# Fitting a minibinder to a Facklamia ribonucleotide reduction protein

How does a small helical protein hold on to a surface that is both greasy and charged? The target here, a Facklamia protein involved in ribonucleotide reduction, sets Ile51 and Leu55 among the acidic Asp30, Glu50, Glu54 and Asp58. Nearby, its polar loops carry the aromatic Tyr48, Phe80 and Phe105. Covering the hydrocarbon displaces water, but polar groups buried along the way need new partners.

Target: MLAIVFISLTGQTRRFVEKLSADQQLEIDDRNCDVTMKQPFLLIVPTYQEIVRELVDDFLAVEGNLEKCRGIVGAGNLNFAQLFCFTAKDISRDYRIPLIHQIEFQGNETDVSYIKEVMRNG

Starting binder, 64 residues: PTRAERIREIRELGEKLLKIFKELYAKEKSGEISAEELQARLAELEAKTPDKGAFQESANLARQ

A model of the two together, with the target as the first chain:
Amino acid sequence: MLAIVFISLTGQTRRFVEKLSADQQLEIDDRNCDVTMKQPFLLIVPTYQEIVRELVDDFLAVEGNLEKCRGIVGAGNLNFAQLFCFTAKDISRDYRIPLIHQIEFQGNETDVSYIKEVMRNG
Amino acid sequence: PTRAERIREIRELGEKLLKIFKELYAKEKSGEISAEELQARLAELEAKTPDKGAFQESANLARQ
Repeated sequence: MLAIVFISLTGQTRRFVEKLSADQQLEIDDRNCDVTMKQPFLLIVPTYQEIVRELVDDFLAVEGNLEKCRGIVGAGNLNFAQLFCFTAKDISRDYRIPLIHQIEFQGNETDVSYIKEVMRNG
Repeated sequence: PTRAERIREIRELGEKLLKIFKELYAKEKSGEISAEELQARLAELEAKTPDKGAFQESANLARQ
């Protein structure tokens, strides 16, 4: 069962993660983005210009974390059109981590079911 | 500013925006302002909000 690592600034991403009922989860922010993961995980991130990427860069730079990251889920707003989930897309491109799903805001029931299945099979 | 300060500012902005959105949605629902007036106020607020992520997430939370 994959763990969940996520970032939530205004609470929307946290609402999605709460729906997953993950056995192991870690919310990172400035004070704890240096935690070493002991198991494989999915990374779930909202879409912000700079701050989220900075936290992810620090977190993935911790020895062992990048190789344990099995995929990224992006949370965004479809009103951004081509920029939808750009933070997750940029991370996926730059680190060569699979972008496995994209959700709008706190996601829907289909999003939850899909990610739960990925967590069990990963 | 430090990264911790930038995160705090984004969270505070989101909280302030959430209160504003809830008030505006309630005024439109009660008829105090029209749907057209609501859209004008939202557009003005969006134009003055530097963090578009905080703006959009707070607007969505307020509709919950």

Nothing here is measured: the structures are predicted, and each effect comes from comparing modelled interfaces. Every mutant is built from, and judged against, the best design so far, called the parent.

## Helix 1 and the tip of helix 3

Problem: The binder's Arg3 lies against the target's Asp30, Ile51 and Leu55, forming salt bridges to Asp30 and Asp58. What does R3F do?

Solution: Predicted affinity is lower, and the model cannot place the mutant with confidence. A rigid ring may fit this patch less well than a flexible chain.

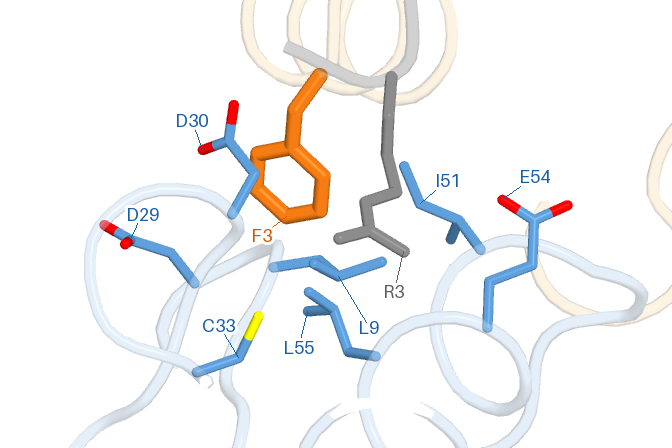
R3F near the target's Asp30, Ile51 and Leu55, with the old side chain gray, the new one orange and target residues blue. Here and below, any dashes link polar atoms that lie close in one sampled model; only those that persist from model to model count as bonds in the text.

Problem: The binder's Leu61, in helix 3, rests on the target's Gln12 and Arg15. How does L61K fare?

Solution: Predicted affinity is essentially unchanged, so the parent stays. Lysine hydrogen bonds to the backbone of the target's Thr10, perhaps offsetting the lost packing.

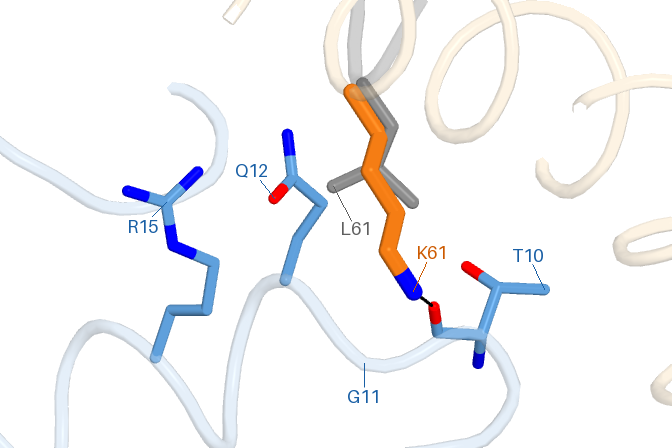
L61K beside the target's Thr10, Gln12 and Arg15.

Problem: The binder's Arg6 forms salt bridges with the target's Glu50 and Glu54 and leans on its Ile51. What follows from R6G?

Solution: The change is predicted to impair binding, and no reliable pose emerges. Glycine offers neither charge nor packing, and it tends to loosen helices.

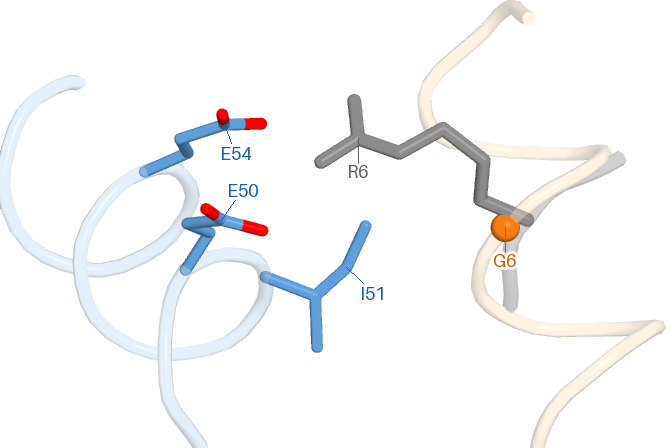
R6G with the target's Glu50, Ile51 and Glu54.

Problem: What about R6Q, which puts a neutral amide in place of the same salt-bridging arginine?

Solution: It too is disfavored by the calculation, with an uncertain pose. Glutamine suits helices, so the likelier shared cause is the loss of arginine's charge and reach.

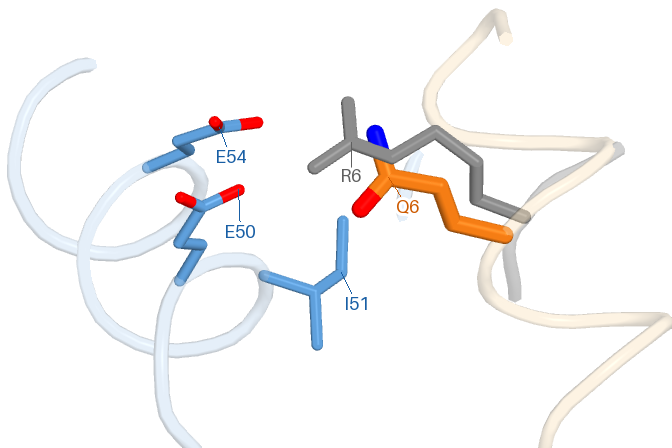
R6Q with the target's Glu50, Ile51 and Glu54.

## Around the target's Leu9, Thr10 and Tyr48

Problem: The binder's Ala54, in helix 3, only grazes the target's Thr10 and Tyr48. What does A54V do?

Solution: The modelled interface improves, and this mutant becomes the parent. Valine packs against Tyr48, while the binder's Glu57 and Leu61 settle onto Thr10, although its Ile10 leaves Tyr48. The extra methyl groups probably fill a small gap.

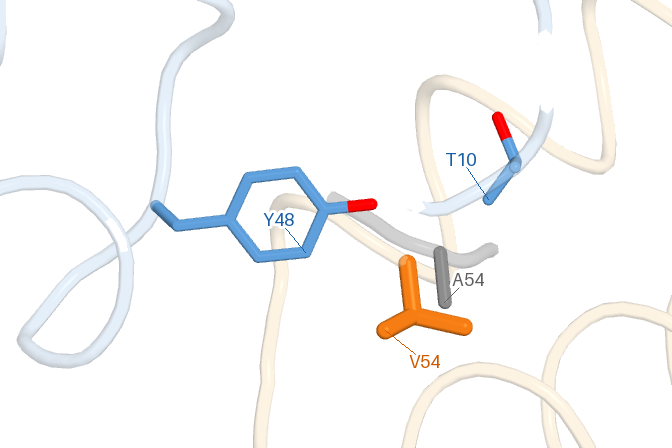
A54V next to the target's Thr10 and Tyr48.

Problem: The binder's Arg11 hydrogen bonds to the backbone of the target's Ser8 and Leu9, close to the like charge of the target's Arg14. How does R11Y fare?

Solution: Predicted affinity is much lower, with no dependable pose. Tyrosine removes the possible repulsion, but presumably cannot reproduce arginine's polar contacts with this loop.

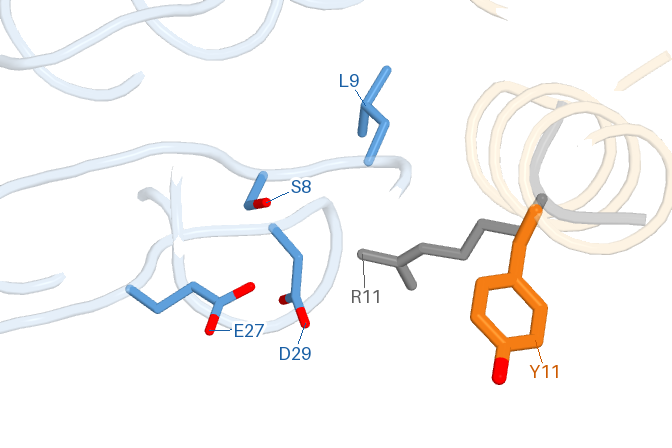
R11Y near the target's Ser8, Leu9, Glu27 and Asp29.

Problem: The binder's Val54 sits against the target's Tyr48. What happens with V54T, similar in shape but bearing a hydroxyl?

Solution: The modelled interface deteriorates. Threonine touches the target's Thr10 and hydrogen bonds to Tyr48, but the binder's Asp51, Gln56 and Glu57 lose packing on Tyr48, Phe80 and Thr10, respectively. The new bond may not repay the cost of stripping water from a hydroxyl.

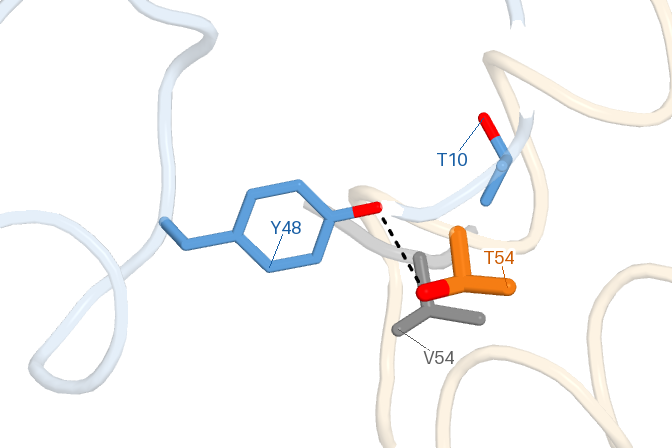
V54T next to the target's Thr10 and Tyr48.

Problem: The binder's Ile10 contacts the target's Leu9 and Ile51. What is the effect of I10V?

Solution: The calculation disfavors it. Valine keeps Leu9 and picks up Tyr48 but loses Ile51, as does the binder's Arg3. The shorter side chain seems to leave Ile51 poorly covered.

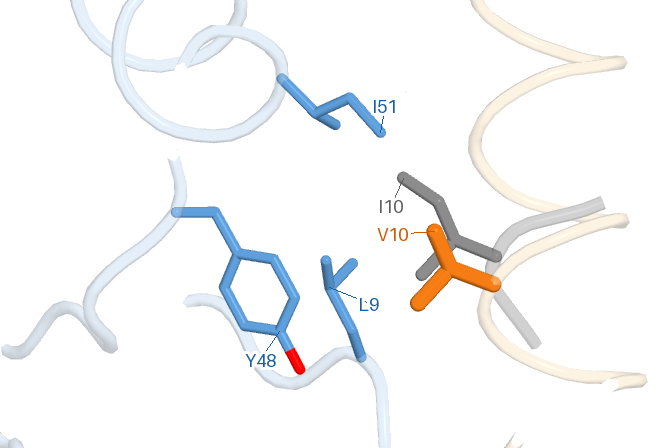
I10V among the target's Leu9, Tyr48 and Ile51.

Problem: And I10L, which moves the branch of that side chain lying against the target's Leu9 and Ile51?

Solution: Predicted affinity holds about steady, and isoleucine stays. Leucine gives up Leu9 but keeps Ile51, and the binder's Asn60 gains a hydrogen bond to the target's Gln106. Taken with valine, this suggests that reaching Ile51 matters more than touching Leu9.

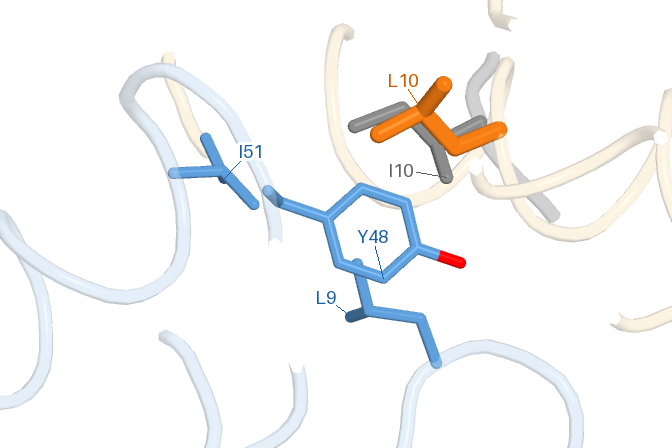
I10L among the target's Leu9, Tyr48 and Ile51.

## The target's Ile51 patch and its acidic rim

Problem: The binder's Arg3 still covers the target's Ile51 and Leu55 and pairs with Asp30 and Asp58. What does R3M do?

Solution: Predicted affinity is higher, so Met3 joins Val54 in the parent. The salt bridges go, but methionine packs on the target's Asp30, Ile51, Glu54 and Leu55. Elsewhere, the binder's Asn60 gains a hydrogen bond to Gln106, while its Arg11 loses one to Leu9. Given the phenylalanine result, a flexible nonpolar chain seems to matter more here than charge or bulk.

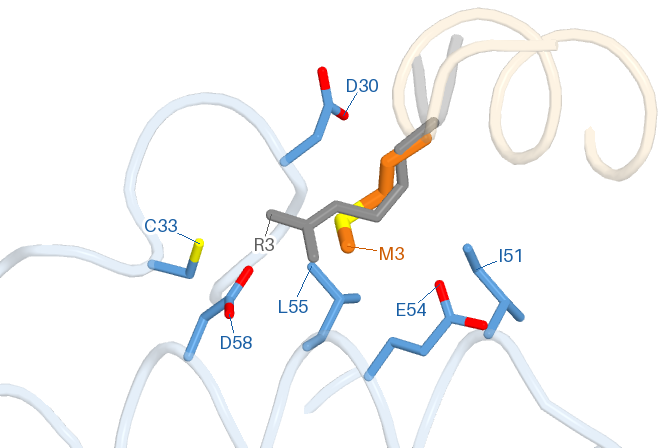
R3M with the target's Asp30, Ile51, Glu54, Leu55 and Asp58.

Problem: The binder's Arg6 still pairs with the target's Glu50 and Glu54. How does R6Q behave with Met3 and Val54 in place?

Solution: It is predicted to impair binding severely, and the pose is again unresolved. Unlike position 3, this position appears to need its charge.

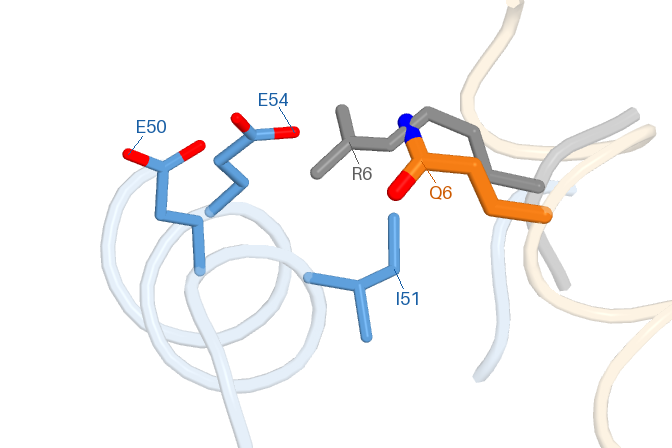
R6Q on the Met3 parent, with the target's Glu50, Ile51 and Glu54.

Problem: The binder's Ile7 nestles against the target's Asp30, Ile51 and Leu55. What comes of I7N?

Solution: The modelled interface deteriorates sharply, leaving no trustworthy pose. Asparagine would bring a polar amide against hydrocarbon, and it is also a poorer helix former.

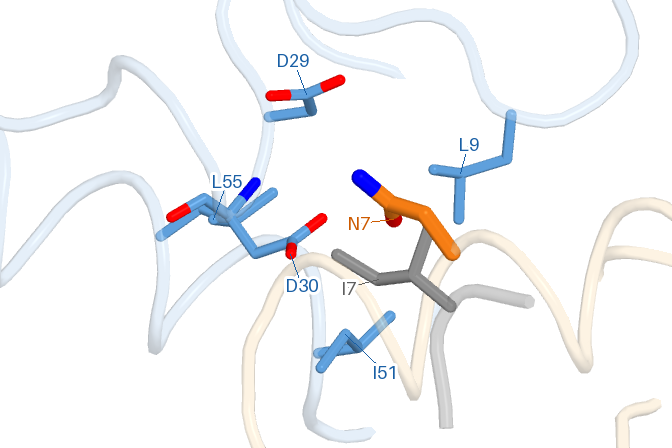
I7N laid onto the parent's pose, near the target's Asp30, Ile51 and Leu55.

## Helix 3 and the loop leading into it

Problem: In the current parent, the binder's Val54 only brushes the target's Thr10 and Tyr48. What does the reversion V54A do?

Solution: Predicted affinity is far lower. Alanine makes similarly faint contact, so direct packing does not explain the drop. The binder's Glu57 and Leu61 lose their packing on Thr10, and its Asn60 loses the bond to Gln106, suggesting that valine helps seat the whole helix.

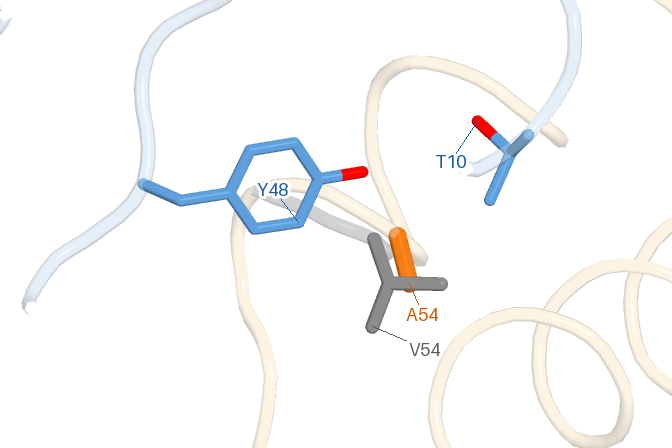
V54A next to the target's Thr10 and Tyr48.

Problem: The binder's Gln56 lies against the target's Asn77 and hydrogen bonds to it. How does Q56R fare?

Solution: The calculation strongly disfavors it. Arginine leaves Asn77 for the target's Asn79, while the binder's Ile10, Asp51 and Lys52 lose contact with Ile51, Tyr48 and Phe80, respectively. The longer, charged chain may nudge the binder out of position.

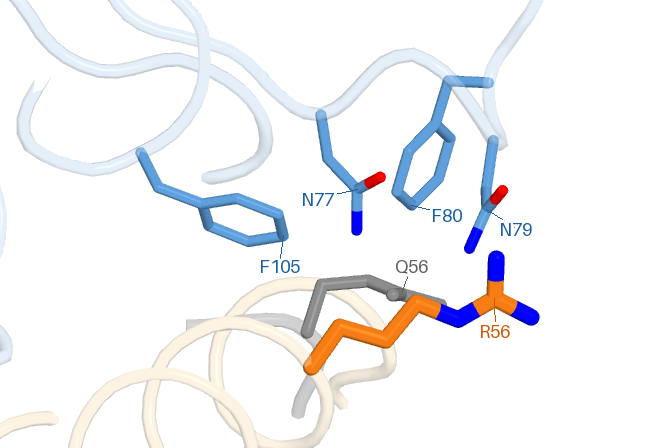
Q56R near the target's Asn77, Asn79, Phe80 and Phe105.

Problem: The binder's Asp51, in the loop before helix 3, touches the target's Tyr48. What is the effect of D51E?

Solution: The change is predicted to improve binding and is carried forward. Glutamate keeps Tyr48, lies against the target's Gln49 and hydrogen bonds to its backbone. The binder's Pro50 backbone also bonds to Gln49, and its Ile10 regains Tyr48. With the charge unchanged, the added reach is the likely cause.

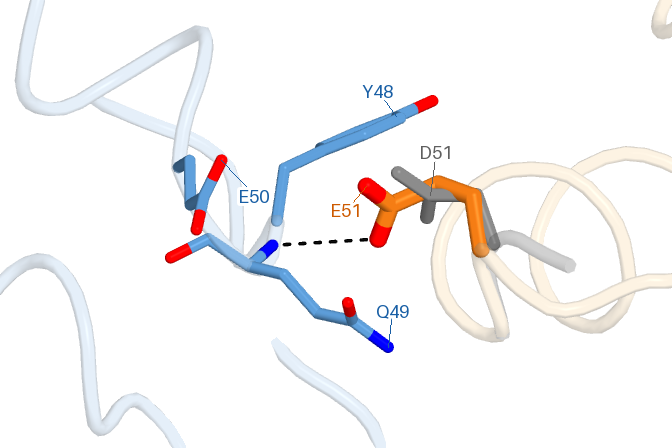
D51E beside the target's Tyr48, Gln49 and Glu50.

Problem: The binder's Glu57 hydrogen bonds to the target's Thr10 and Tyr48, packing against them and Gln12. What happens with E57L?

Solution: Predicted affinity is much lower, and the model finds no convincing placement. Leucine cannot accept hydrogen bonds, so it probably leaves polar target groups covered but unpartnered.

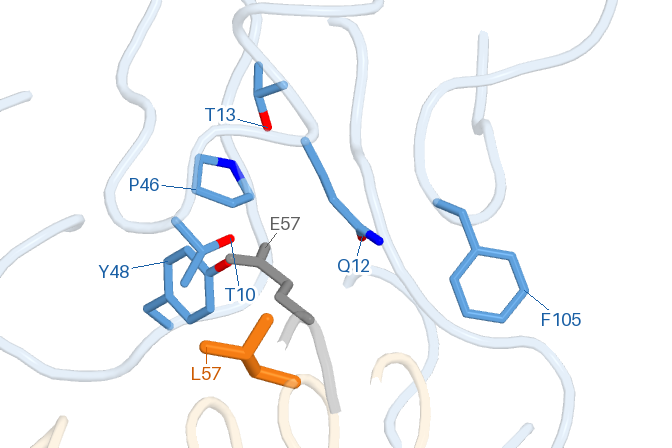
E57L among the target's Thr10, Gln12, Tyr48 and Phe105.

## What this target wants

The best design carries R3M/D51E/A54V. Its modelled interface is confident, and its predicted affinity is far higher than that of the starting binder.

Best design: PTMAERIREIRELGEKLLKIFKELYAKEKSGEISAEELQARLAELEAKTPEKGVFQESANLARQ

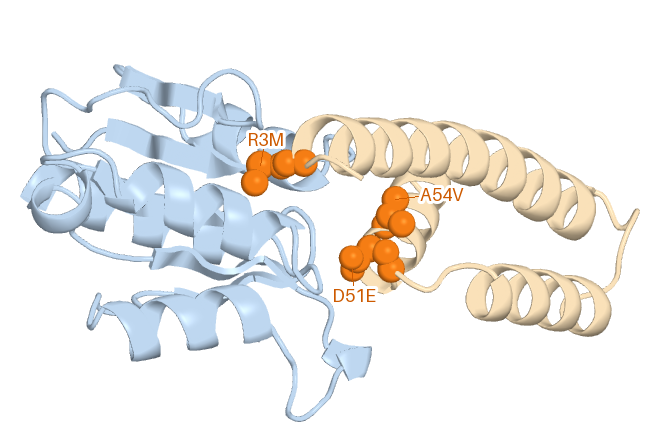
The whole final complex, with the target pale blue, the binder pale orange and side chains that differ from the start as orange spheres.

On helix 1, the predictions favor nonpolar cover for the target's Ile51 and Leu55: flexible methionine at binder position 3, isoleucine at 7, and isoleucine or leucine at 10. They favor arginine at 6, facing the target's Glu50 and Glu54, and at 11, which in the best design pairs with the target's Asp29.

Around the target's Tyr48, they favor valine at binder position 54, glutamate at 51 to reach the Gln49 backbone, and glutamate at 57 to hydrogen bond with Thr10 and Tyr48. Glutamine at 56 suits the target's Asn77, while position 61 accepts leucine or lysine.

The calculations argue against the aromatic rings tried at binder positions 3 and 11, losing the charge at 6, polar replacements at 7 or 54, smaller side chains at 10 or 54, arginine at 56 and leucine at 57.